# Minibinder design against ribosomal silencing factor RsfS

The target was ribosomal silencing factor RsfS from unclassified Acidobacteriota.

Target sequence: MAKTEKRRTATGKQPAGSAQKRLTGDIAKAVRAALDKKAGEVVVLDLRHTPAFTDFFLLCSGQNARQVHAIADAVEETLKTAKLRPAHIEGYDRAEWILMDYFTFIVHIFTPQTRAFYSLERLWGDAERIDVSDDPKADAGGAVRP

Starting binder sequence: MKYKVLIAHFSSPDGRDAFIKILSALLENGMFPRPERAYKEDGITYFSWEIIIKENQKEELEKILENIVGKNYSIEEKKEIEDIEKYKR

Co-folded model of the target and the binder:
């Protein structure tokens, strides 16, 4: 798999374009939904080369319970339109850490304090990390990462 | 209030299911799960998590683990702490 990052575009922060070669269509839709709700620090961990139980983690942050709920709702609605339903949604009510299990990937939505405390990203510290970067172009301005 | 810092080891042939169910149950009961290690061998996923609980919650933790993974768990006490805010930072 030479040049797995080769598909990175020079146009900068276009979330779907800049992460295109490392993401499947459904997880890319989840990333876009999270960015549309201004999720912070959106990261995809590629677990396919680890002894993990799923292929990807999508990690992101909402500043409070309301934004965490909004992110989760947007992800669920976007993927429902693509005919994908989660096997599990956990932690929705408290919205400190919402987990959405889509089989080949799991979406994790945290408040920032909860994300730092639980350090889930260290569980698979050797996993390839795909930081979703936004281009400050005008058409991407509404999807700025916090 | 006093807390116990525990290391829980558990395993399941359905690692995704165990991960989600245990995580959810711990959070619902006011416990502080910190997943640290996971690996898969011969179709079984093995987990090692640091779990912080109130000092009187060990039996409740054991019931949660046993309900989800049966006898395939063990718990080691690592230390006691009196200031949970140190661990939340």
């Amino acid at each position: 798999m030479a040049k797995t990052e080769k598909r990175r575009t020079a146009t900068g922060k276009q979330p779907a374009g800049s992460a295109q070669k490392r993401l499947t269509g459904d997880i890319a839709k989840a990333v876009r939904a999270a960015l549309d709700k201004k999720a912070g620090e959106v990261v995809v961990l590629d677990l396919r080369h680890t002894p993990a139980f799923t292929d990807f983690f999508l990690l992101c942050s909402g500043q409070n319970a309301r934004q965490v709920h909004a992110i989760a709702d947007a992800v669920e609605e976007t993927l429902k339109t693509a005919k994908l339903r989660p096997a599990h949604i956990e932690g929705y009510d408290r919205a400190e850490w919402i987990l959405m299990d889509y089989f080949t990937f799991i979406v994790h939505i945290f408040t920032p304090q909860t994300r730092a405390f639980y350090s889930l990203e260290r569980l698979w510290g050797d996993a390839e990390r795909i930081d979703v970067s936004d281009d400050p172009k005008a058409d991407a301005g509404g999807a700025v990462r916090p | 209030m006093k807390y116990k810092v525990l290391i829980a080891h558990f395993s399941s042939p359905d690692g995704r299911d165990a991960f989600i169910k245990i995580l959810s149950a711990l959070l619902e009961n006011g416990m502080f799960p910190r997943p640290e290690r996971a690996y898969k061998e011969d179709g079984i996923t093995y987990f090692s998590w640091e779990i912080i609980i109130k000092e009187n919650q060990k039996e409740e933790l054991e019931k949660i683990l046993e309900n989800i993974v049966g006898k395939n768990y063990s718990i080691e006490e690592k230390k006691e702490i009196e200031d949970i805010e140190k661990y939340k930072r």

All structures and outcomes here were computed predictions, and none was checked by experiment.

## Helix 1, the following loop and the C-terminus

The first design introduced R89T into the starting binder and was predicted to be neutral. Neither arginine nor threonine held a steady target contact at the binder's C-terminus, which probably explains why the lost charge mattered little. The starting sequence remained the running best.

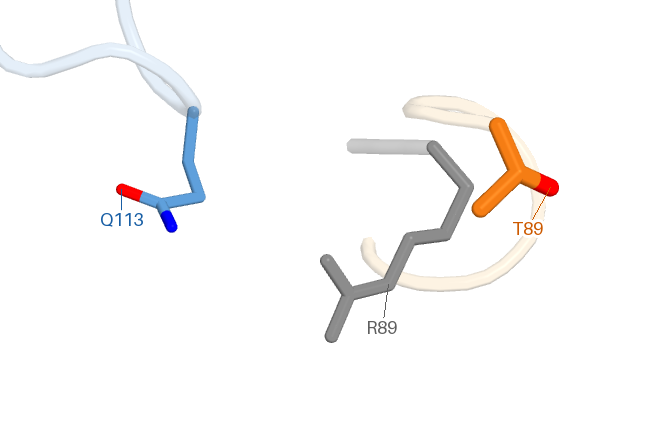
R89T is shown near target Gln113, with the old side chain in gray, the new one in orange and the target residue in blue. Throughout, dashed lines are the polar contacts of just the one model drawn; the description keeps to bonds found in a majority of the models.

With R16E, the modelled interaction got weaker. Binder Arg16, in helix 1, had formed a salt bridge with target Asp101 and rested against target Phe53 and Phe103. The variant could not be placed reliably on the target, plausibly because glutamate turned attraction to the aspartate into repulsion.

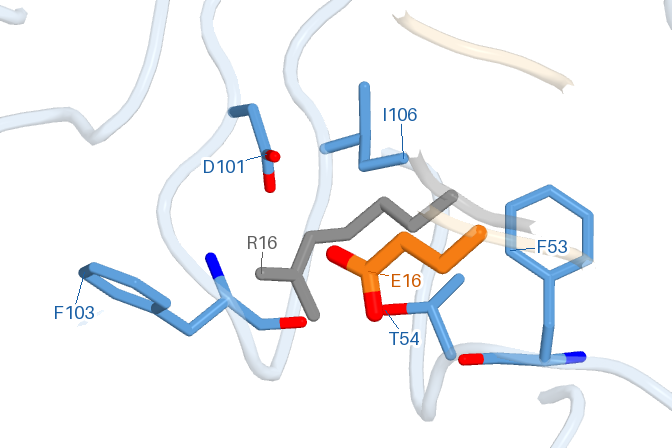
R16E is shown with target Phe53, Thr54, Asp101, Phe103 and Ile106.

The I20T design performed about as well as the running best in silico and was not kept. From helix 1, binder Ile20 had reached His88, Glu90, Leu99 and Asp101 on the target's strands, whereas the smaller threonine retained only Leu99. Those additional contacts appeared to be dispensable.

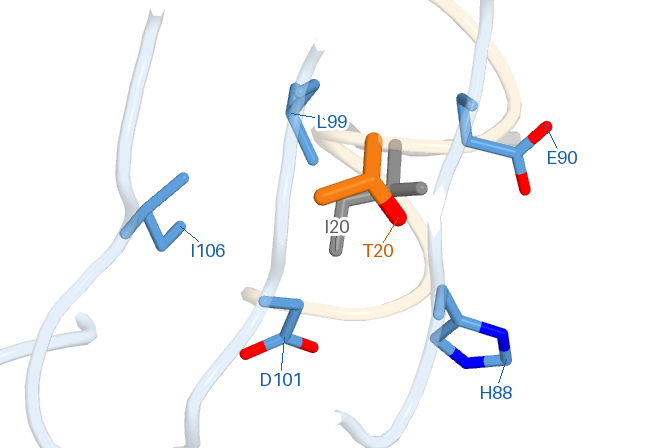
I20T is shown among target His88, Glu90, Leu99, Asp101 and Ile106.

M31R was predicted to impair binding. Binder Met31, in the loop after helix 1, had only grazed target Tyr118, yet the arginine variant had no dependable bound model. So slight a contact does not explain the result, though a new charge may have disturbed the loop.

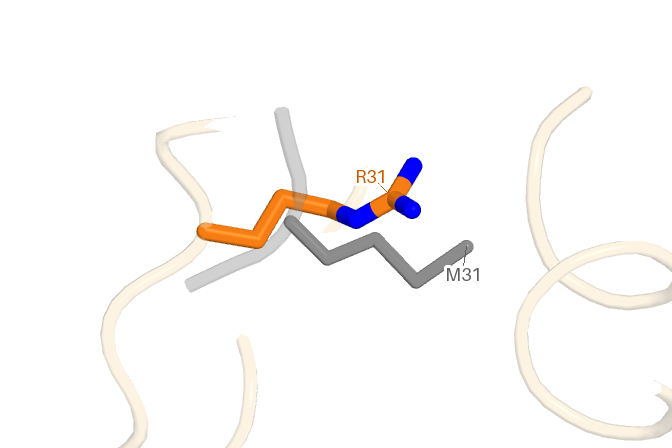
M31R is shown with no target residue close enough to be drawn.

The next substitution, L27M, was predicted to be neutral, so leucine stayed. Binder Leu27 in helix 1 lay against target Trp97, and methionine preserved that contact while also reaching target Tyr118. Either hydrophobic side chain seemed to suit this aromatic patch.

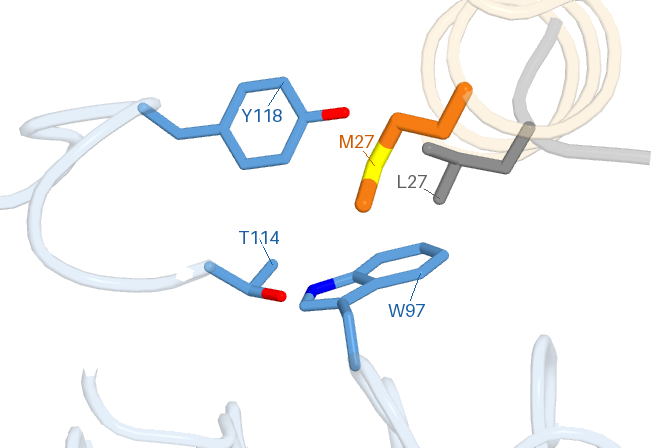
L27M is shown beside target Trp97, Thr114 and Tyr118.

The P35G design underperformed the running best in silico. Pro35, in the binder's loop, had nestled against Leu120 and Leu123 in a helical part of the target, and with glycine the binder's placement became uncertain. Removing the proline ring takes away both nonpolar surface and backbone rigidity, and either loss could have contributed.

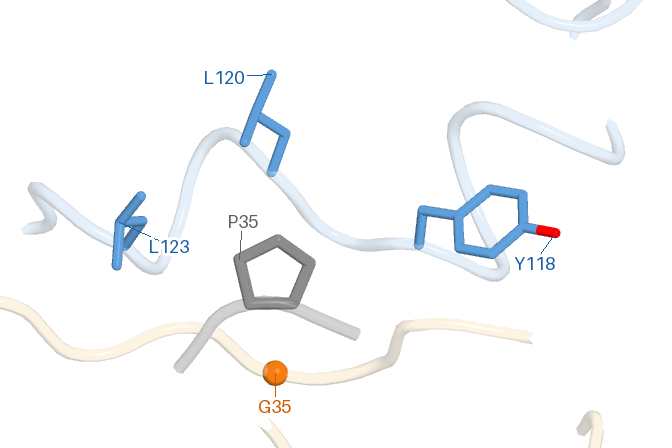
P35G is laid onto the earlier design's pose, beside target Tyr118, Leu120 and Leu123.

Combining R16E, L23K and Y87K was predicted to be deleterious, and gave no reliable complex. The design reversed the charge facing target Asp101, put lysine where binder Leu23 had met target Trp97, and replaced a helix 3 tyrosine that had brushed target Phe117. R16E had already underperformed alone, so the effect of the lysines remained unknown.

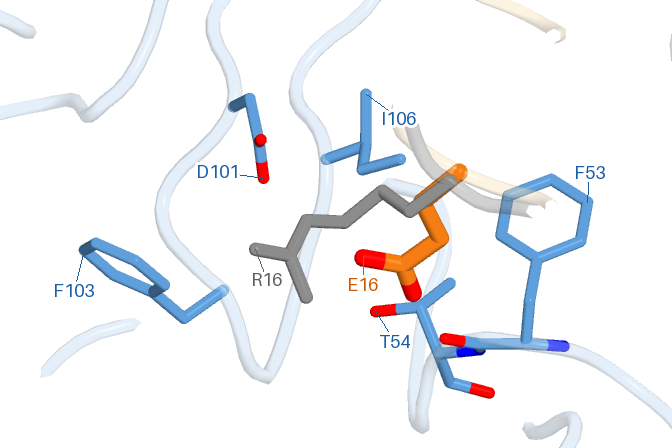
R16E is laid onto the earlier design's pose, near target Phe53, Asp101 and Phe103.

G15Y, I20N and L27Y together made the modelled interaction far weaker. Along helix 1, binder Gly15 had skimmed target Phe53, binder Ile20 had lain across the target's strands, and binder Leu27 had met target Trp97. No convincing bound arrangement remained. The tyrosines may have crowded the interface, and asparagine may have suited target Leu99 poorly, but these effects were not separated.

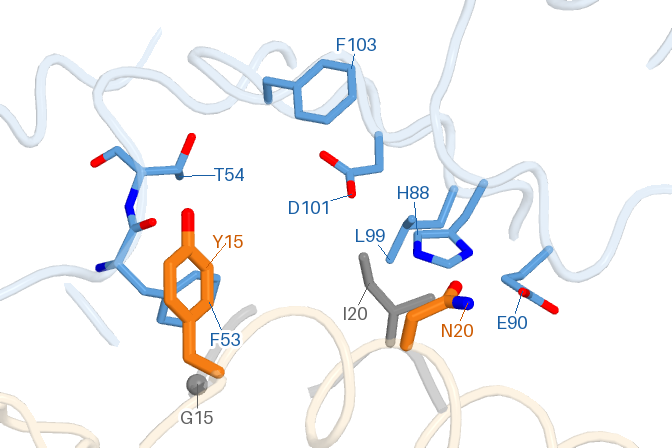
I20N and G15Y are laid onto the earlier design's pose, near target Phe53, His88, Glu90, Leu99 and Asp101.

A design with I20F, L27M and A38V was predicted to leave binding about unchanged and was not carried forward. Binder Phe20 traded target His88 and Glu90 for Ile106, keeping Leu99 and Asp101. Binder Met27 only grazed target Gly91 and Trp97, while binder Val38 added target Leu123 to alanine's contact with Trp124. The interface apparently tolerated these hydrophobic replacements, although gains and losses could have cancelled.

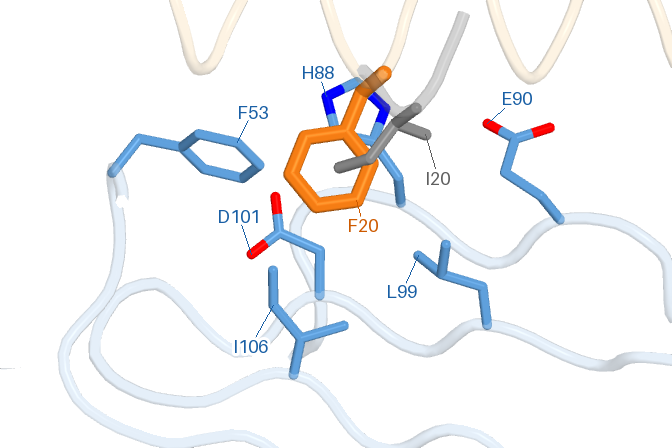
I20F is shown with target Phe53, His88, Glu90, Leu99, Asp101 and Ile106.

R16K, F19L and P35G were jointly predicted to impair binding severely, leaving no trustworthy pose. Binder Phe19 in helix 1 had contacted target Phe53, Leu99, His108 and Leu120, and leucine may have filled that space less well. The design also altered the salt bridge partner of target Asp101 and repeated the unfavorable loss of proline, so no single substitution could take the blame.

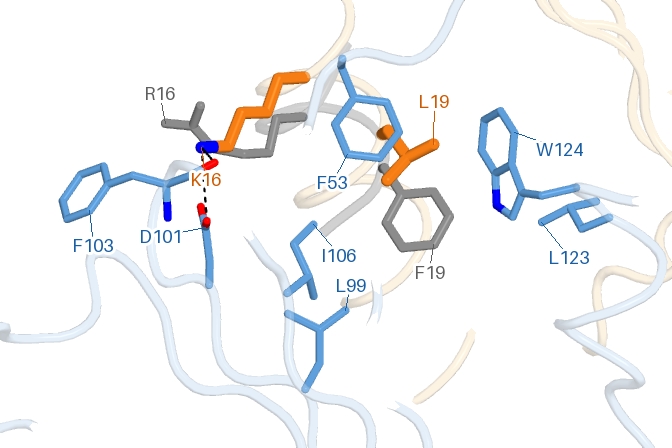
R16K and F19L are shown near target Phe53, Leu99, Asp101, Phe103 and Ile106.

## The binder's strands and the loop facing target Phe117 and Tyr118

The Y73V design outperformed the starting binder in silico and became the running best. Position 73, in binder strand 4, had no steady target contact as either tyrosine or valine, so its contacts do not explain the gain. Valine favors strand conformations and might have helped through the binder's own fold. Subsequent designs carried Val73.

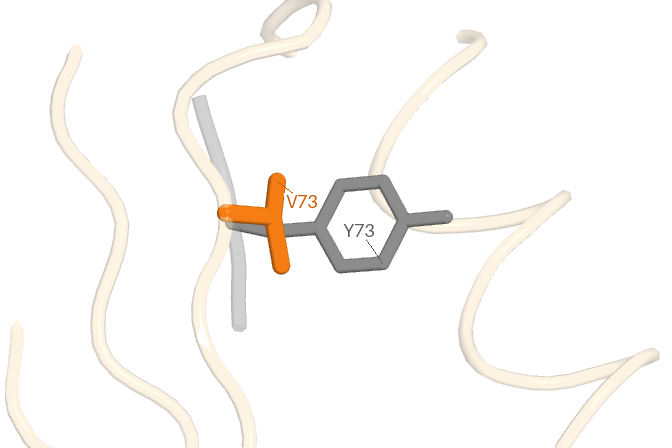
Y73V is shown with no target residue near enough to be drawn.

F32P was predicted to be deleterious. Phe32 in the binder's loop had leaned on target Phe117 and Tyr118, while proline kept only Tyr118. Binder Lys40 gained packing against target Pro51, but helix 1 lost packing with target His88, Leu99 and Asp101. Losing the aromatic ring or constraining the loop may have shifted how the whole binder sat.

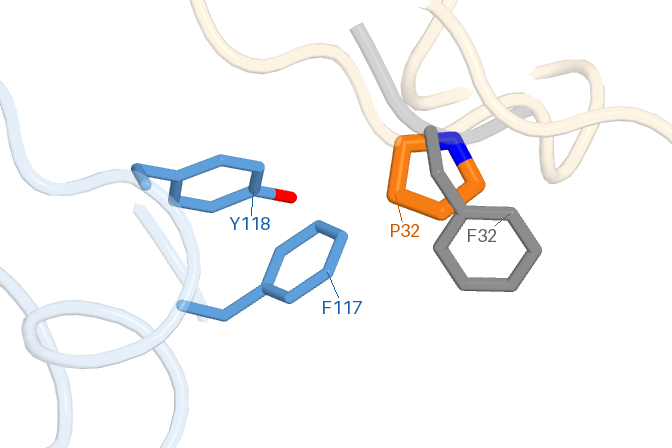
F32P is shown beside target Phe117 and Tyr118.

With L23I, F32P and S74T, the modelled interaction got weaker. Binder Ile23 kept target Trp97 and added Leu99, binder Pro32 again lacked the contact with target Phe117, and position 74 in strand 4 had no steady partner before or after. Binder Ala38 and Lys40 also lost backbone hydrogen bonds to target Trp124 and Pro51, respectively. The outcome resembled that of F32P alone, suggesting that the other substitutions offered no rescue.

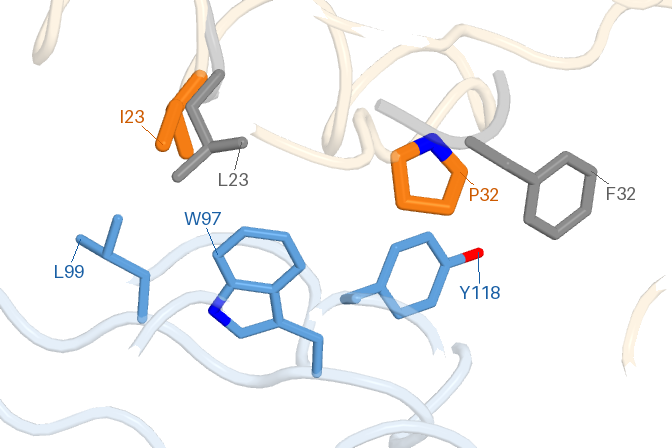
F32P and L23I are shown near target Trp97, Leu99 and Tyr118, with the old binder laid onto the new pose.

The design carrying L27A, K40H and R89I underperformed by a wide margin in silico. In the running best, binder Leu27 touched target Trp97 and Tyr118, whereas alanine merely brushed target Arg94. In strand 2, binder His40 packed against target Pro51 and hydrogen-bonded to its backbone, replacing lysine's bond between the two backbones. Binder position 89 still had no steady contact, and helix 1 lost packing with target Leu99, Asp101 and His108. Uncovering the aromatic patch was a plausible cause, though not an isolated one.

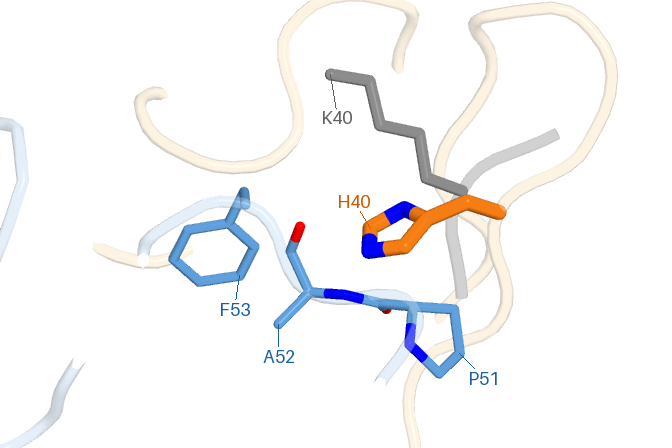
K40H is shown with target Pro51, Ala52 and Phe53.

K40W alone was predicted to be strongly deleterious. The backbone hydrogen bond between binder Lys40 and target Pro51 disappeared, and tryptophan found no lasting partner. Binder Arg16 gained target Ile106, but binder Phe19 lost target Leu99, His108 and Leu120. Tryptophan has the same backbone groups as lysine, so its bulk may have displaced the strand and unsettled the wider interface.

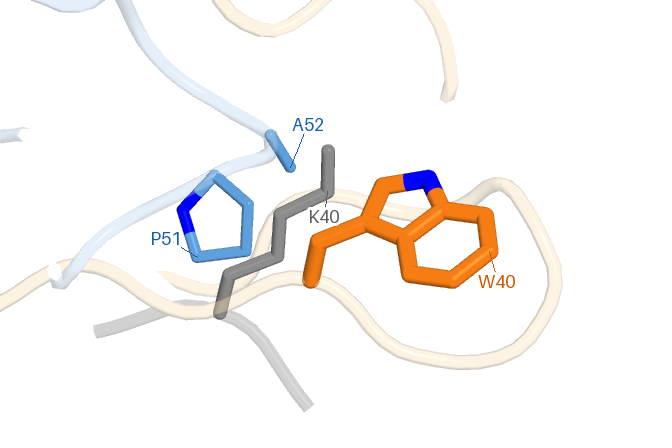
K40W is shown next to target Pro51 and Ala52.

## Helix 3 and the contacts across the target's sheet and loops

K88L made the modelled interaction much weaker. Both lysine and leucine at this position in binder helix 3 rested on target Phe117, so the local contact did not account for the drop. Elsewhere, binder Lys40 gained packing with target Pro51, while binder Arg16 lost packing with target Asp101 and binder Phe19 with target Leu99 and Leu120. The binder may have settled differently as a whole.

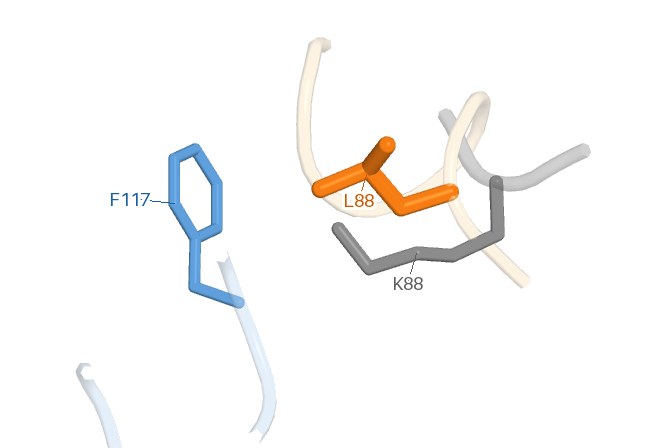
K88L is shown against target Phe117.

The combination of R16K, P33I and R34L was predicted to impair binding greatly. Binder Lys16 preserved the salt bridge to target Asp101. In the binder's loop, however, Ile33 only skimmed target Tyr118, where proline had packed, and Leu34 lost arginine's contacts with target Phe117 and Tyr118, including a hydrogen bond to the Phe117 backbone. Binder Lys88 picked up a bond to that backbone, but binder Phe19 lost target Leu99, His108 and Leu120. A loosened loop could explain the result, although R16K was never tested alone.

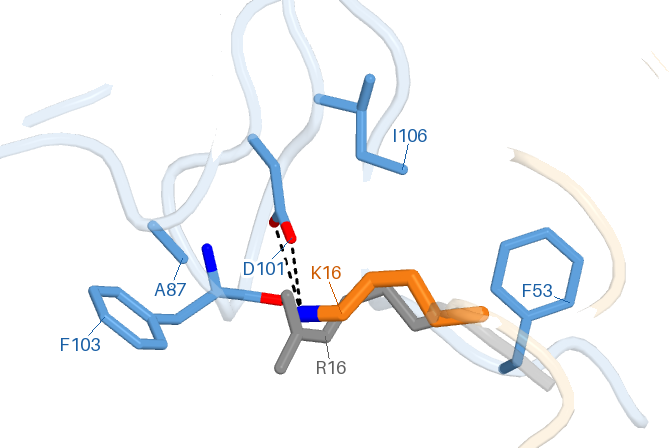
R16K is shown among target Phe53, Ala87, Asp101, Phe103 and Ile106.

A design with H9G, Y39K and K88L far outperformed the running best in silico and replaced it. Binder position 9, in strand 1, had no steady target contact before or after. Binder Lys39, in strand 2, gave up tyrosine's packing against target Pro51, and binder Leu88 stayed on target Phe117. Helix 1 shifted its contacts: binder Phe19 and Ile20 both gained target Ile106, and binder Leu23 gained target Leu99, while Phe19 lost target Leu99 and Leu120 and Ile20 lost target His88.

K88L alone had been predicted to be strongly deleterious, so the gain presumably required H9G, Y39K or both, perhaps acting together with the leucine. A better seating of helix 1 was one possible reason, but the contacts of the substituted residues did not explain it.

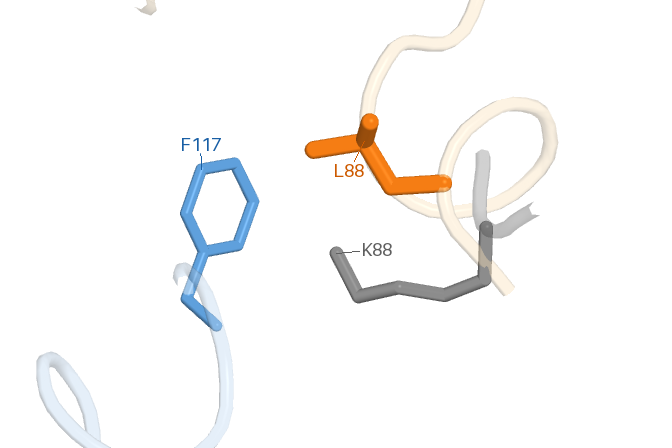
K88L is shown beside target Phe117.

With F19K, L23I and S24N, the modelled interaction got far weaker. Binder Phe19 had sat among target Phe53, Phe57, Ile106 and His108, binder Leu23 had covered target Trp97 and Leu99, and binder Ser24 had hydrogen-bonded to target Glu90. The variant could not be positioned with confidence. Placing a charged lysine in a largely nonpolar pocket seemed the likeliest problem, although all three helix 1 positions changed at once.

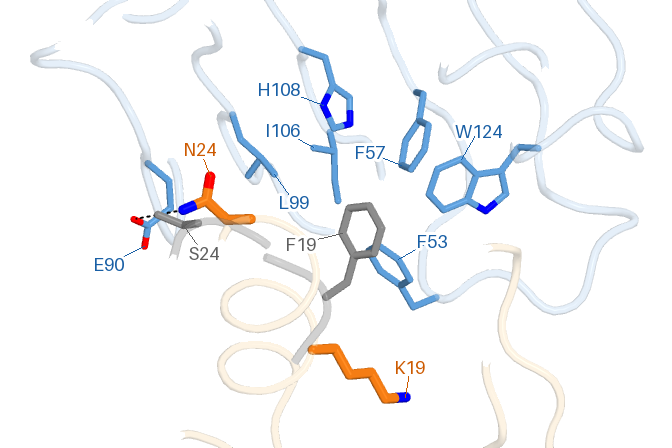
F19K and S24N are shown near target Phe53, Phe57, Glu90, Ile106 and His108.

## The whole interface

The best design overall carried H9G, Y39K, Y73V and K88L. It far outperformed the starting binder in silico, and its interface was predicted with confidence.

Final binder sequence: MKYKVLIAGFSSPDGRDAFIKILSALLENGMFPRPERAKKEDGITYFSWEIIIKENQKEELEKILENIVGKNVSIEEKKEIEDIEKYLR

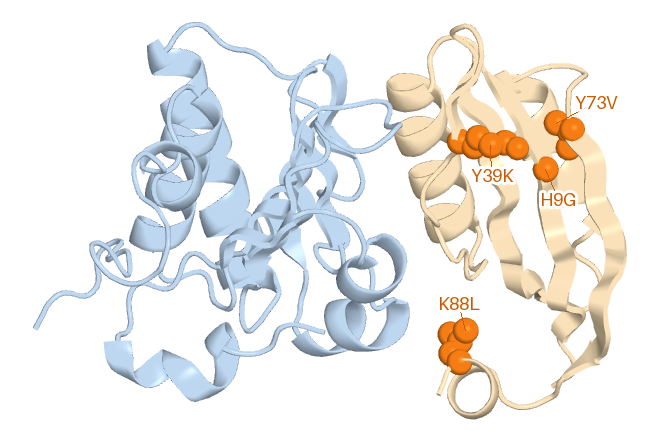
The final complex is shown with the target in pale blue, the binder in pale orange and the side chains that differ from the start as orange spheres.

Against the target's sheet, the predictions favored a helix with a hydrophobic face and well-placed polar partners. Binder position 16 suited arginine, paired with target Asp101. Position 19 held an aromatic ring among target Phe53, Phe57, Ile106 and His108, although it was only ever replaced alongside other residues. Binder Leu23 and Leu27 covered target Trp97, with methionine tolerated at 27, and binder Ser24 bonded to target Glu90. Binder position 20 was more permissive, accepting threonine alone and phenylalanine in combination.

Around the target's helical patch, the predictions favored an aromatic binder Phe32 against target Phe117 and a rigid binder Pro35 against target Leu123. In the final model, binder Ile84, Glu85 and Leu88 also met target Phe117, binder Arg37 lay on target Trp124 and formed a salt bridge with target Asp126, and binder Ala38 and Phe47 touched target Phe53.

The predictions argued against glutamate at binder position 16, arginine at 31, proline at 32, glycine at 35 and tryptophan at 40, and, less directly, against lysine on the hydrophobic face of helix 1. Leucine at 88 was favored only in company with H9G and Y39K. Overall, they favored preserving the side chains of helix 1 and its following loop while varying the supporting strands and the rim of the interface.